# Mutating a minibinder against a Bacteroidales acyl-CoA thioesterase

The target is an acyl-CoA thioesterase from Bacteroidales.

Target sequence: MVMQEKVNNKNNKNRIVVNTPFLCTTPVQIRYTDYDMQGHINNSIYFNFFDTAKMDYFKKVRGNNMHWEDVTVVIANMNIDFYSPTRYFENVAVETQTIRLGDKSLTLVHRLVNTDDHQVKCVCSTVMVYLDPKTQQPATIPQYWRQAIRDYEGHDL

Starting minibinder: LSEKDIKSRMPKEEFIKKVGRIINSALEAGDDDVELSLNHKNGFFLLTIRSDKGQTAVLARIKGDNVYIFESAENDEEDLEEIIRLYEAQ

This is the structural model for those sequences.
Amino acid sequence: MVMQEKVNNKNNKNRIVVNTPFLCTTPVQIRYTDYDMQGHINNSIYFNFFDTAKMDYFKKVRGNNMHWEDVTVVIANMNIDFYSPTRYFENVAVETQTIRLGDKSLTLVHRLVNTDDHQVKCVCSTVMVYLDPKTQQPATIPQYWRQAIRDYEGHDL
Amino acid sequence: LSEKDIKSRMPKEEFIKKVGRIINSALEAGDDDVELSLNHKNGFFLLTIRSDKGQTAVLARIKGDNVYIFESAENDEEDLEEIIRLYEAQ
């Protein structure tokens, strides 16, 4: 666990704090098309990073048993703490873990990290609700998904 | 809230770009604690952006490729609280 680092909550702000190691790292790329003509990064790129990392995470959790039609979740809540801008030629990756498994919902945490200096650029927590694929209504997370996540994370969930 | 309460409409891509510009403006001004919160229920979403420089709230729905805005406010706490209450009532 060479890359294990904690976000230190030293101020009075409600920062997202994660005390368990991240086991999933997803490299992501900043492309020259992700800038405008003034050199500003299009912030839609953060959502693309987290969506990419989410898909990579579920793929790793299920391995060869992954069927994308079985992943029916909607975002109920998302919170992002931005610490610093990400620059054009930074090497970045998204770290992902599950920090809570509820009956019908789960919480993922993503960290966007500069892989050269290990600086955390932003942290995102996402509460997702599982939907029954047939009815599109909130439903209990299937046991095979629950088991896979618990086995992957290896800590008390 | 119903269709008649819609105050503005824009393409989803345009909305995302506007949100991004608010975040970028705060970060470029040297604020290192920019917070975005998105809540969604019953087809409505409440987006808030908070920093030392200000705060924004938007109550909207997404249908297809468009965002339909019911209320938005910048830096007026009474308006923001009203938007939040309106969202919670949905």
């Amino acid at each position: 666990m060479v890359m294990q680092e904690k976000v230190n909550n030293k101020n009075n702000k409600n920062r997202i704090v994660v005390n368990t190691p991240f086991l999933c790292t997803t490299p992501v790329q900043i492309r020259y098309t992700d800038y405008d003509m003034q050199g500003h990064i299009n912030n839609s790129i953060y959502f693309n990073f987290f969506d990419t990392a989410k898909m990579d995470y579920f793929k790793k959790v299920r391995g060869n048993n992954m069927h994308w039609e079985d992943v029916t979740v909607v975002i109920a809540n998302m919170n992002i703490d931005f610490y610093s801008p990400t620059r054009y030629f930074e090497n970045v990756a998204v770290e992902t873990q599950t920090i809570r498994l509820g009956d019908k919902s789960l919480t993922l945490v993503h960290r966007l990290v500069n892989t050269d200096d290990h600086q955390v650029k932003c942290v995102c927590s996402t509460v997702m609700v599982y939907l029954d694929p047939k009815t599109q209504q909130p439903a209990t997370i299937p046991q095979y998904w629950r088991q896979a996540i618990r086995d992957y994370e290896g800590h008390d969930l | 809230l119903s269709e008649k309460d819609i105050k503005s409409r824009m393409p989803k891509e345009e909305f995302i770009k506007k949100v991004g510009r608010i975040i970028n403006s705060a970060l470029e001004a040297g604020d290192d604690d920019v917070e975005l919160s998105l809540n969604h229920k019953n087809g409505f979403f409440l987006l808030t952006i908070r920093s030392d420089k200000g705060q924004t709230a938007v109550l909207a729905r997404i249908k297809g490729d468009n965002v339909y805005i019911f209320e938005s406010a910048e830096n007026d706490e009474e308006d923001l609280e009203e938007i939040i209450r309106l969202y919670e009532a949905q």

All structures and outcomes here are computed predictions, plausible but untested by experiment.

## D32S

What happens when D32S removes a negative charge from a binder loop? Predicted affinity increases, and this mutant replaces the starting design as the reference. The aspartate only grazes target F82 and Y83, and serine makes no lasting contact. Shedding an unpaired charge may help, though the contacts alone don't explain the gain.

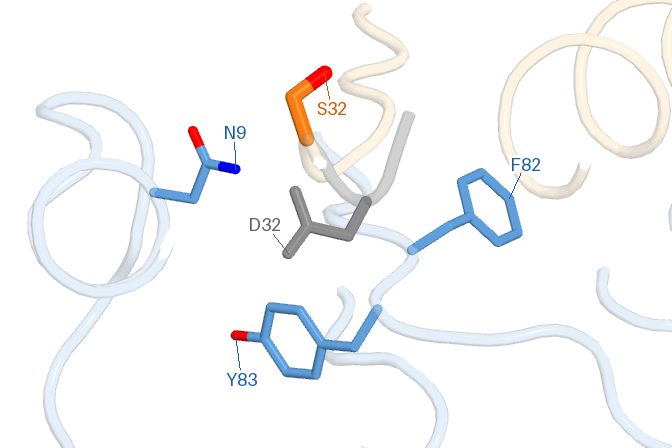
D32S near target N9, F82 and Y83, with the old side chain gray, the new one orange and target residues blue. Each close-up shows one of several predicted models, with close polar atoms joined by dashes; the discussion ignores those that don't recur across predictions.

## I16E

How does an acid fare in the binder's first helix? I16E leaves predicted binding about the same, so the reference stays. Glutamate rests against target S44 just as isoleucine does, suggesting that this contact needn't be hydrophobic.

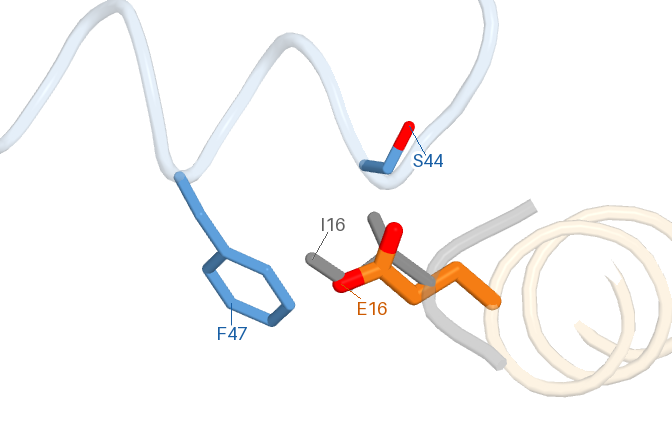
I16E beside target S44 and F47.

## I16V

What about a smaller side chain there? With I16V, the modelled interface is no better or worse, and isoleucine stays. The binder shifts its position, but valine still reaches target S44.

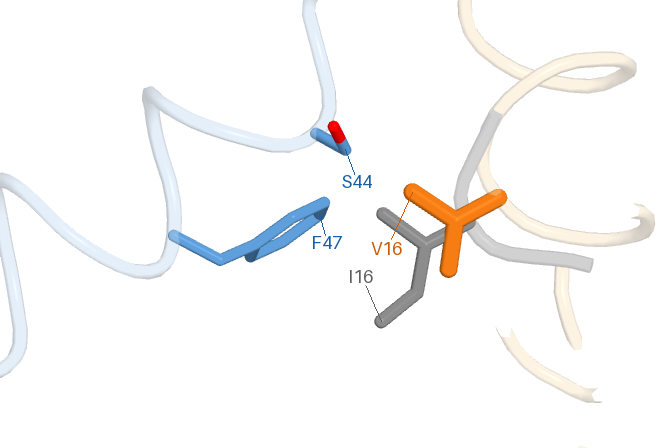
I16V beside target S44 and F47.

## N24Q

Does lengthening an amide in the first helix matter? N24Q is predicted to weaken binding and is dropped. In the reference, asparagine hydrogen-bonds to target D36. Glutamine bonds to target N43 instead, which also gains a bond to the backbone of binder G20. The shorter amide may fit this polar patch better.

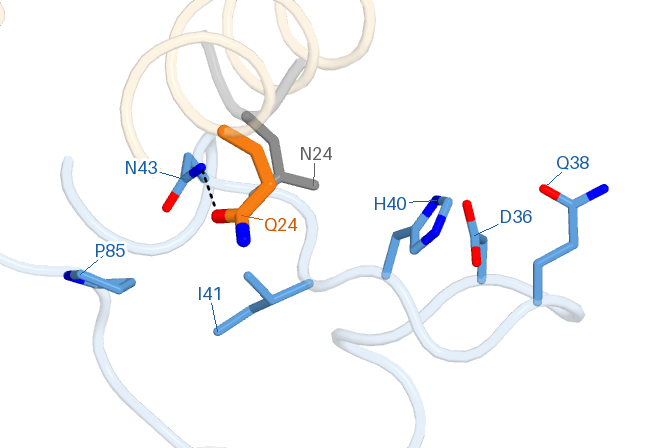
N24Q among target D36, H40, I41 and N43.

## I16Y

What does an aromatic ring do at binder position 16? I16Y has little effect on predicted affinity and is not kept. Tyrosine retains the contact with target S44 and extends to F47, apparently without net benefit.

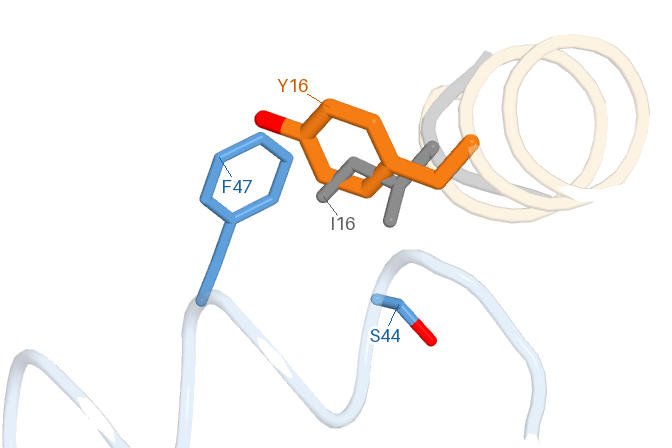
I16Y beside target S44 and F47.

## I23Y

And tyrosine farther along that helix? With I23Y, the modelled interface deteriorates sharply, so the reference stands. Like isoleucine, tyrosine lies against target N43 and F82, and it adds a hydrogen bond to N43. However, the binder moves, and its L27, D33 and L36 lose their respective contacts with target S84, Y83 and I80. The ring probably needs more room than this site offers.

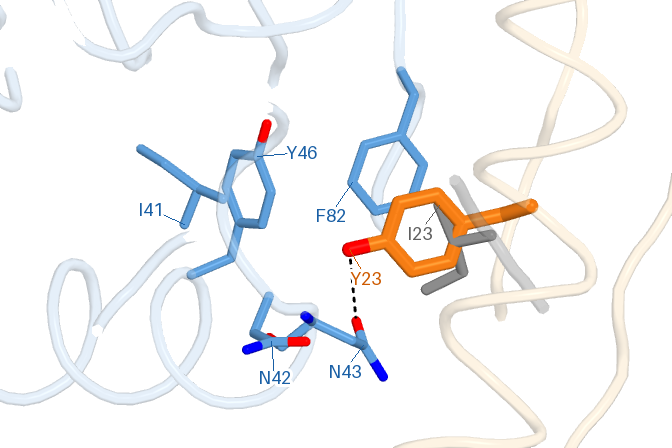
I23Y among target N43, Y46 and F82.

## E35K

What follows from reversing a charge on the binder's second strand? E35K is predicted to strengthen binding and joins D32S in the reference. Glutamate hydrogen-bonds to target N14 but sits near the negative charge of target D81. Lysine forms a salt bridge with D81, lies along N14 and bonds to its backbone.

Turning repulsion into attraction is the likely benefit. The binder also settles differently, with its G20 gaining a backbone bond to target N43 and its V34 losing side-chain contact with target F82.

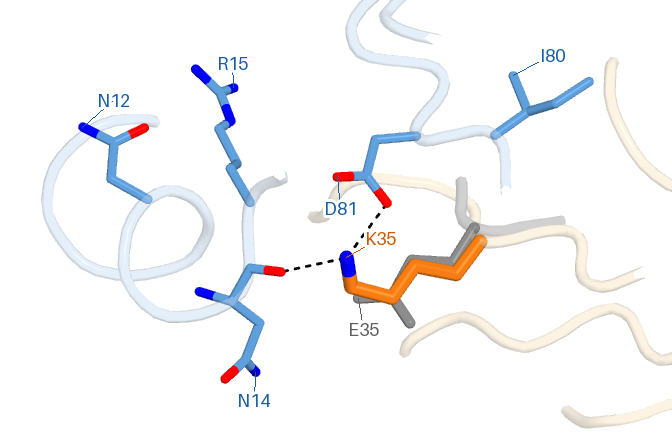
E35K near target N14, R15 and D81.

## L27Y

How does tyrosine compare with leucine in the first helix? Predicted affinity decreases with L27Y, and leucine stays. Leucine nestles against target F82, S84 and P85, whereas tyrosine keeps only the last two. Losing that hydrophobic contact may be the cost, even though binder V34 regains its own contact with F82.

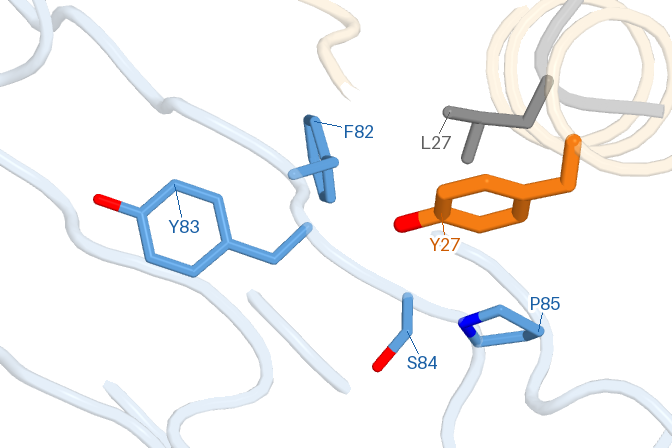
L27Y alongside target F82, Y83, S84 and P85.

## L36F

What does a larger hydrophobic residue do on the second strand? L36F leaves the modelled interface about as good as before and is not adopted. Both residues touch target I80 and share backbone hydrogen bonding with it. Phenylalanine trades target F82 for F47 and M78, while binder N24 gains a bond to the target's I41 backbone. The changes seem to cancel.

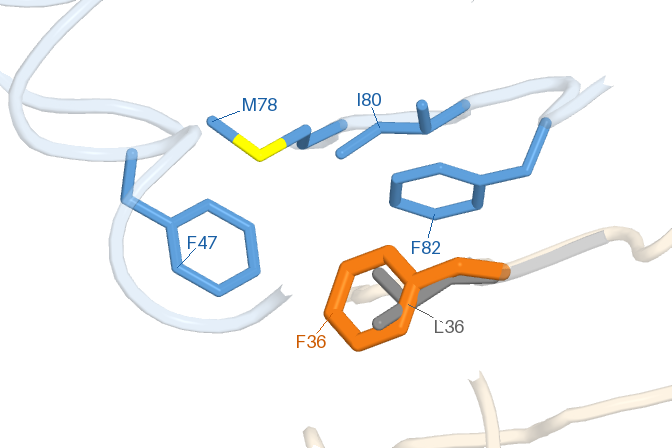
L36F among target F47, M78, I80 and F82.

## V34R

What if arginine replaces valine on the same strand? V34R is predicted to weaken binding greatly and is discarded. Arginine preserves valine's backbone pairing with target F82, leans against that residue and bonds to the target's Y83 backbone. But the binder shifts, and its D33 loses a salt bridge to target R15. A long, charged side chain here may disturb more than its new contacts repay.

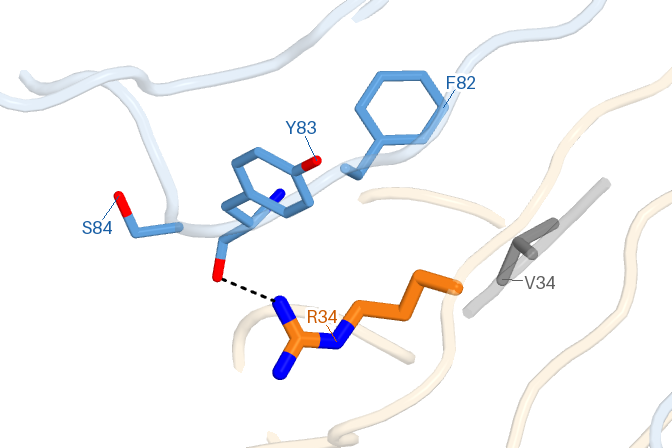
V34R beside target F82, Y83 and S84.

## D31Y

Does swapping a loop aspartate for tyrosine make a difference? Predicted affinity holds steady with D31Y, and the reference is unchanged. The aspartate's backbone bonds to target N11, while tyrosine finds no regular partner. Elsewhere, binder V34 gains contact with target F82, and binder N24 loses its bond to target N43.

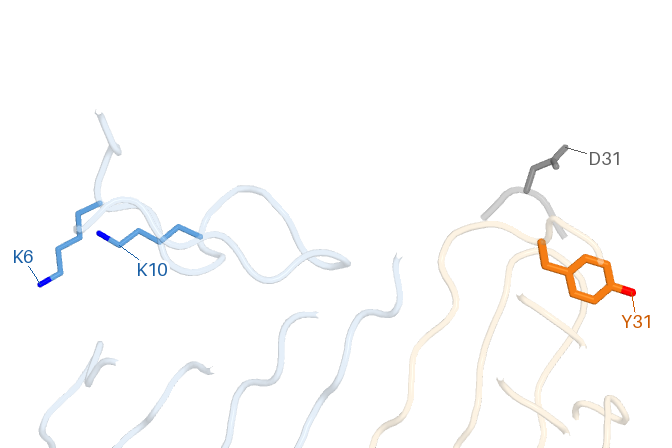
D31Y near target K6 and K10.

## K35V

How does valine, a residue common in strands, do at binder position 35? The modelled interface deteriorates with K35V, so lysine stays. Valine merely brushes target I80 and D81, giving up the salt bridge and the contacts with target N14. Gains at binder N24 and V34 do not compensate. This suggests that lysine contributes attraction of its own, beyond removing glutamate's repulsion.

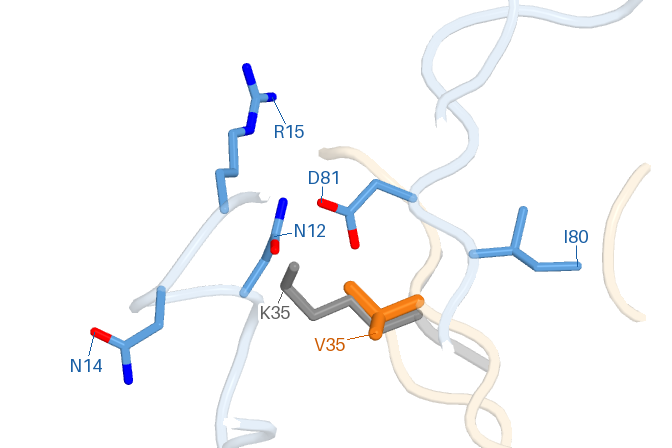
K35V near target N14, I80 and D81.

## H40V

And valine farther along the second strand? Predicted affinity increases with H40V, which is carried into the reference. Both residues pair with the backbone of target A76, but valine also fits snugly against that alanine. This small hydrophobic contact and valine's preference for strands may both help. Meanwhile, binder E28 and V34 gain contacts with target P85 and F82, respectively, and binder G20 and N24 lose their bonds to target N43.

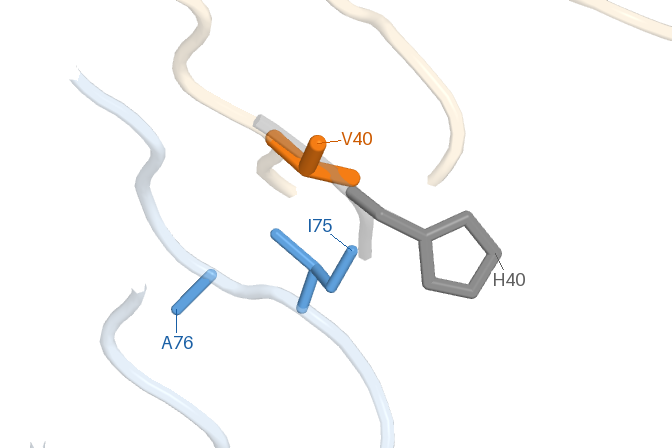
H40V beside target I75 and A76.

## I83L

Does side-chain branching matter at this spot in the binder's second helix? I83L makes no appreciable difference to predicted binding and is left out. Neither residue stays in contact with the target, which fits the result.

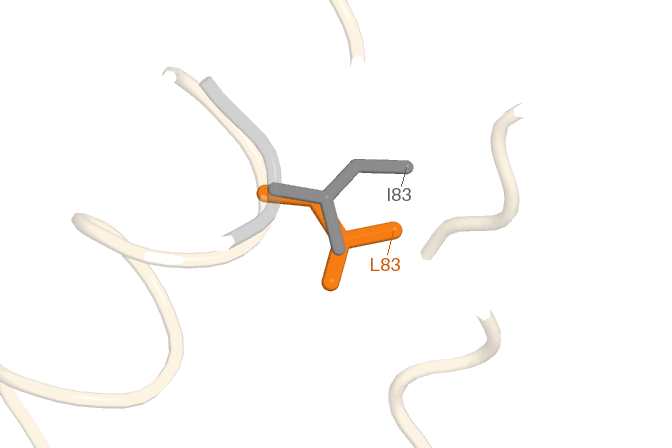
I83L, with no target residue near enough to draw.

## K17D

What does a charge reversal do in the first helix? With K17D, predicted affinity is essentially unchanged, and lysine remains. Both side chains only skim target N42, so the charge probably matters little. Binder G20 recovers its backbone bond to target N43 without evident benefit.

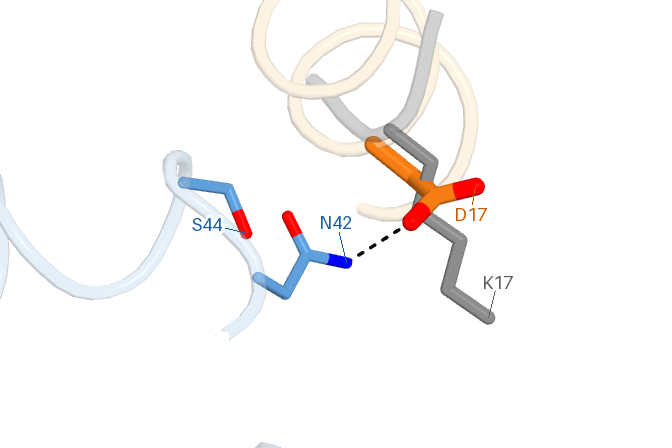
K17D near target N42 and S44.

## D33M

What if a nonpolar residue replaces the loop aspartate just before the second strand? D33M is predicted to bind about as well as the reference and is not kept. Aspartate forms a salt bridge with target R15 but lies near the like charge of D81. Methionine instead rests against target R15, D81 and Y83, perhaps an even trade. As the binder repositions, its I16 and L27 gain contacts while its E28 and V34 lose some.

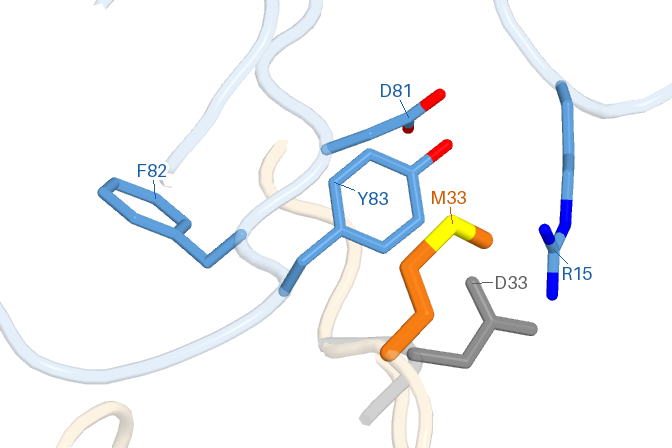
D33M among target R15, D81, F82 and Y83.

## D32S+E35K+H40V

The best design overall carries D32S+E35K+H40V. It is predicted to bind far more strongly than the starting design, and its interface is modelled with confidence.

Final sequence: LSEKDIKSRMPKEEFIKKVGRIINSALEAGDSDVKLSLNVKNGFFLLTIRSDKGQTAVLARIKGDNVYIFESAENDEEDLEEIIRLYEAQ

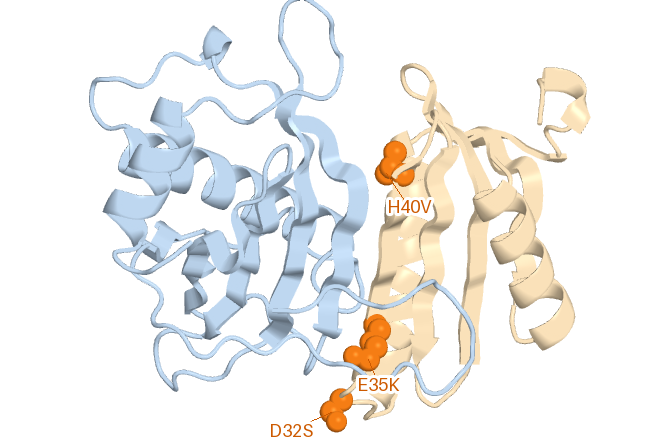
The final complex, with the target pale blue, the binder pale orange and the side chains that differ from the start as orange spheres.

## What this target wants from a binder

The predictions favor a binder strand paired with the target's strand from A76 to F82. Binder positions 34, 36, 38 and 40 make backbone hydrogen bonds with target F82, I80, M78 and A76, respectively, while binder S37 and N39 bond to target N79 and N77. Along the binder strand, valine is favored over arginine at 34 and over histidine at 40, and either leucine or phenylalanine suits 36. Position 35 does best with lysine facing target D81.

On the binder's first helix, the predictions favor aliphatic I23 and L27 against target F82, plus a short amide at 24. In the final model, binder E28 adds a salt bridge to target R87. Binder loop position 32 does better with serine than aspartate, while 16, 17, 31, 33 and 83 tolerate the substitutions tried.

The changes to avoid in the binder are above all tyrosine at 23 and arginine at 34, followed by tyrosine at 27, glutamine at 24, and glutamate or valine at 35. Both of the largest predicted losses add a local hydrogen bond while breaking contacts elsewhere, so a mutation is best judged across the whole interface.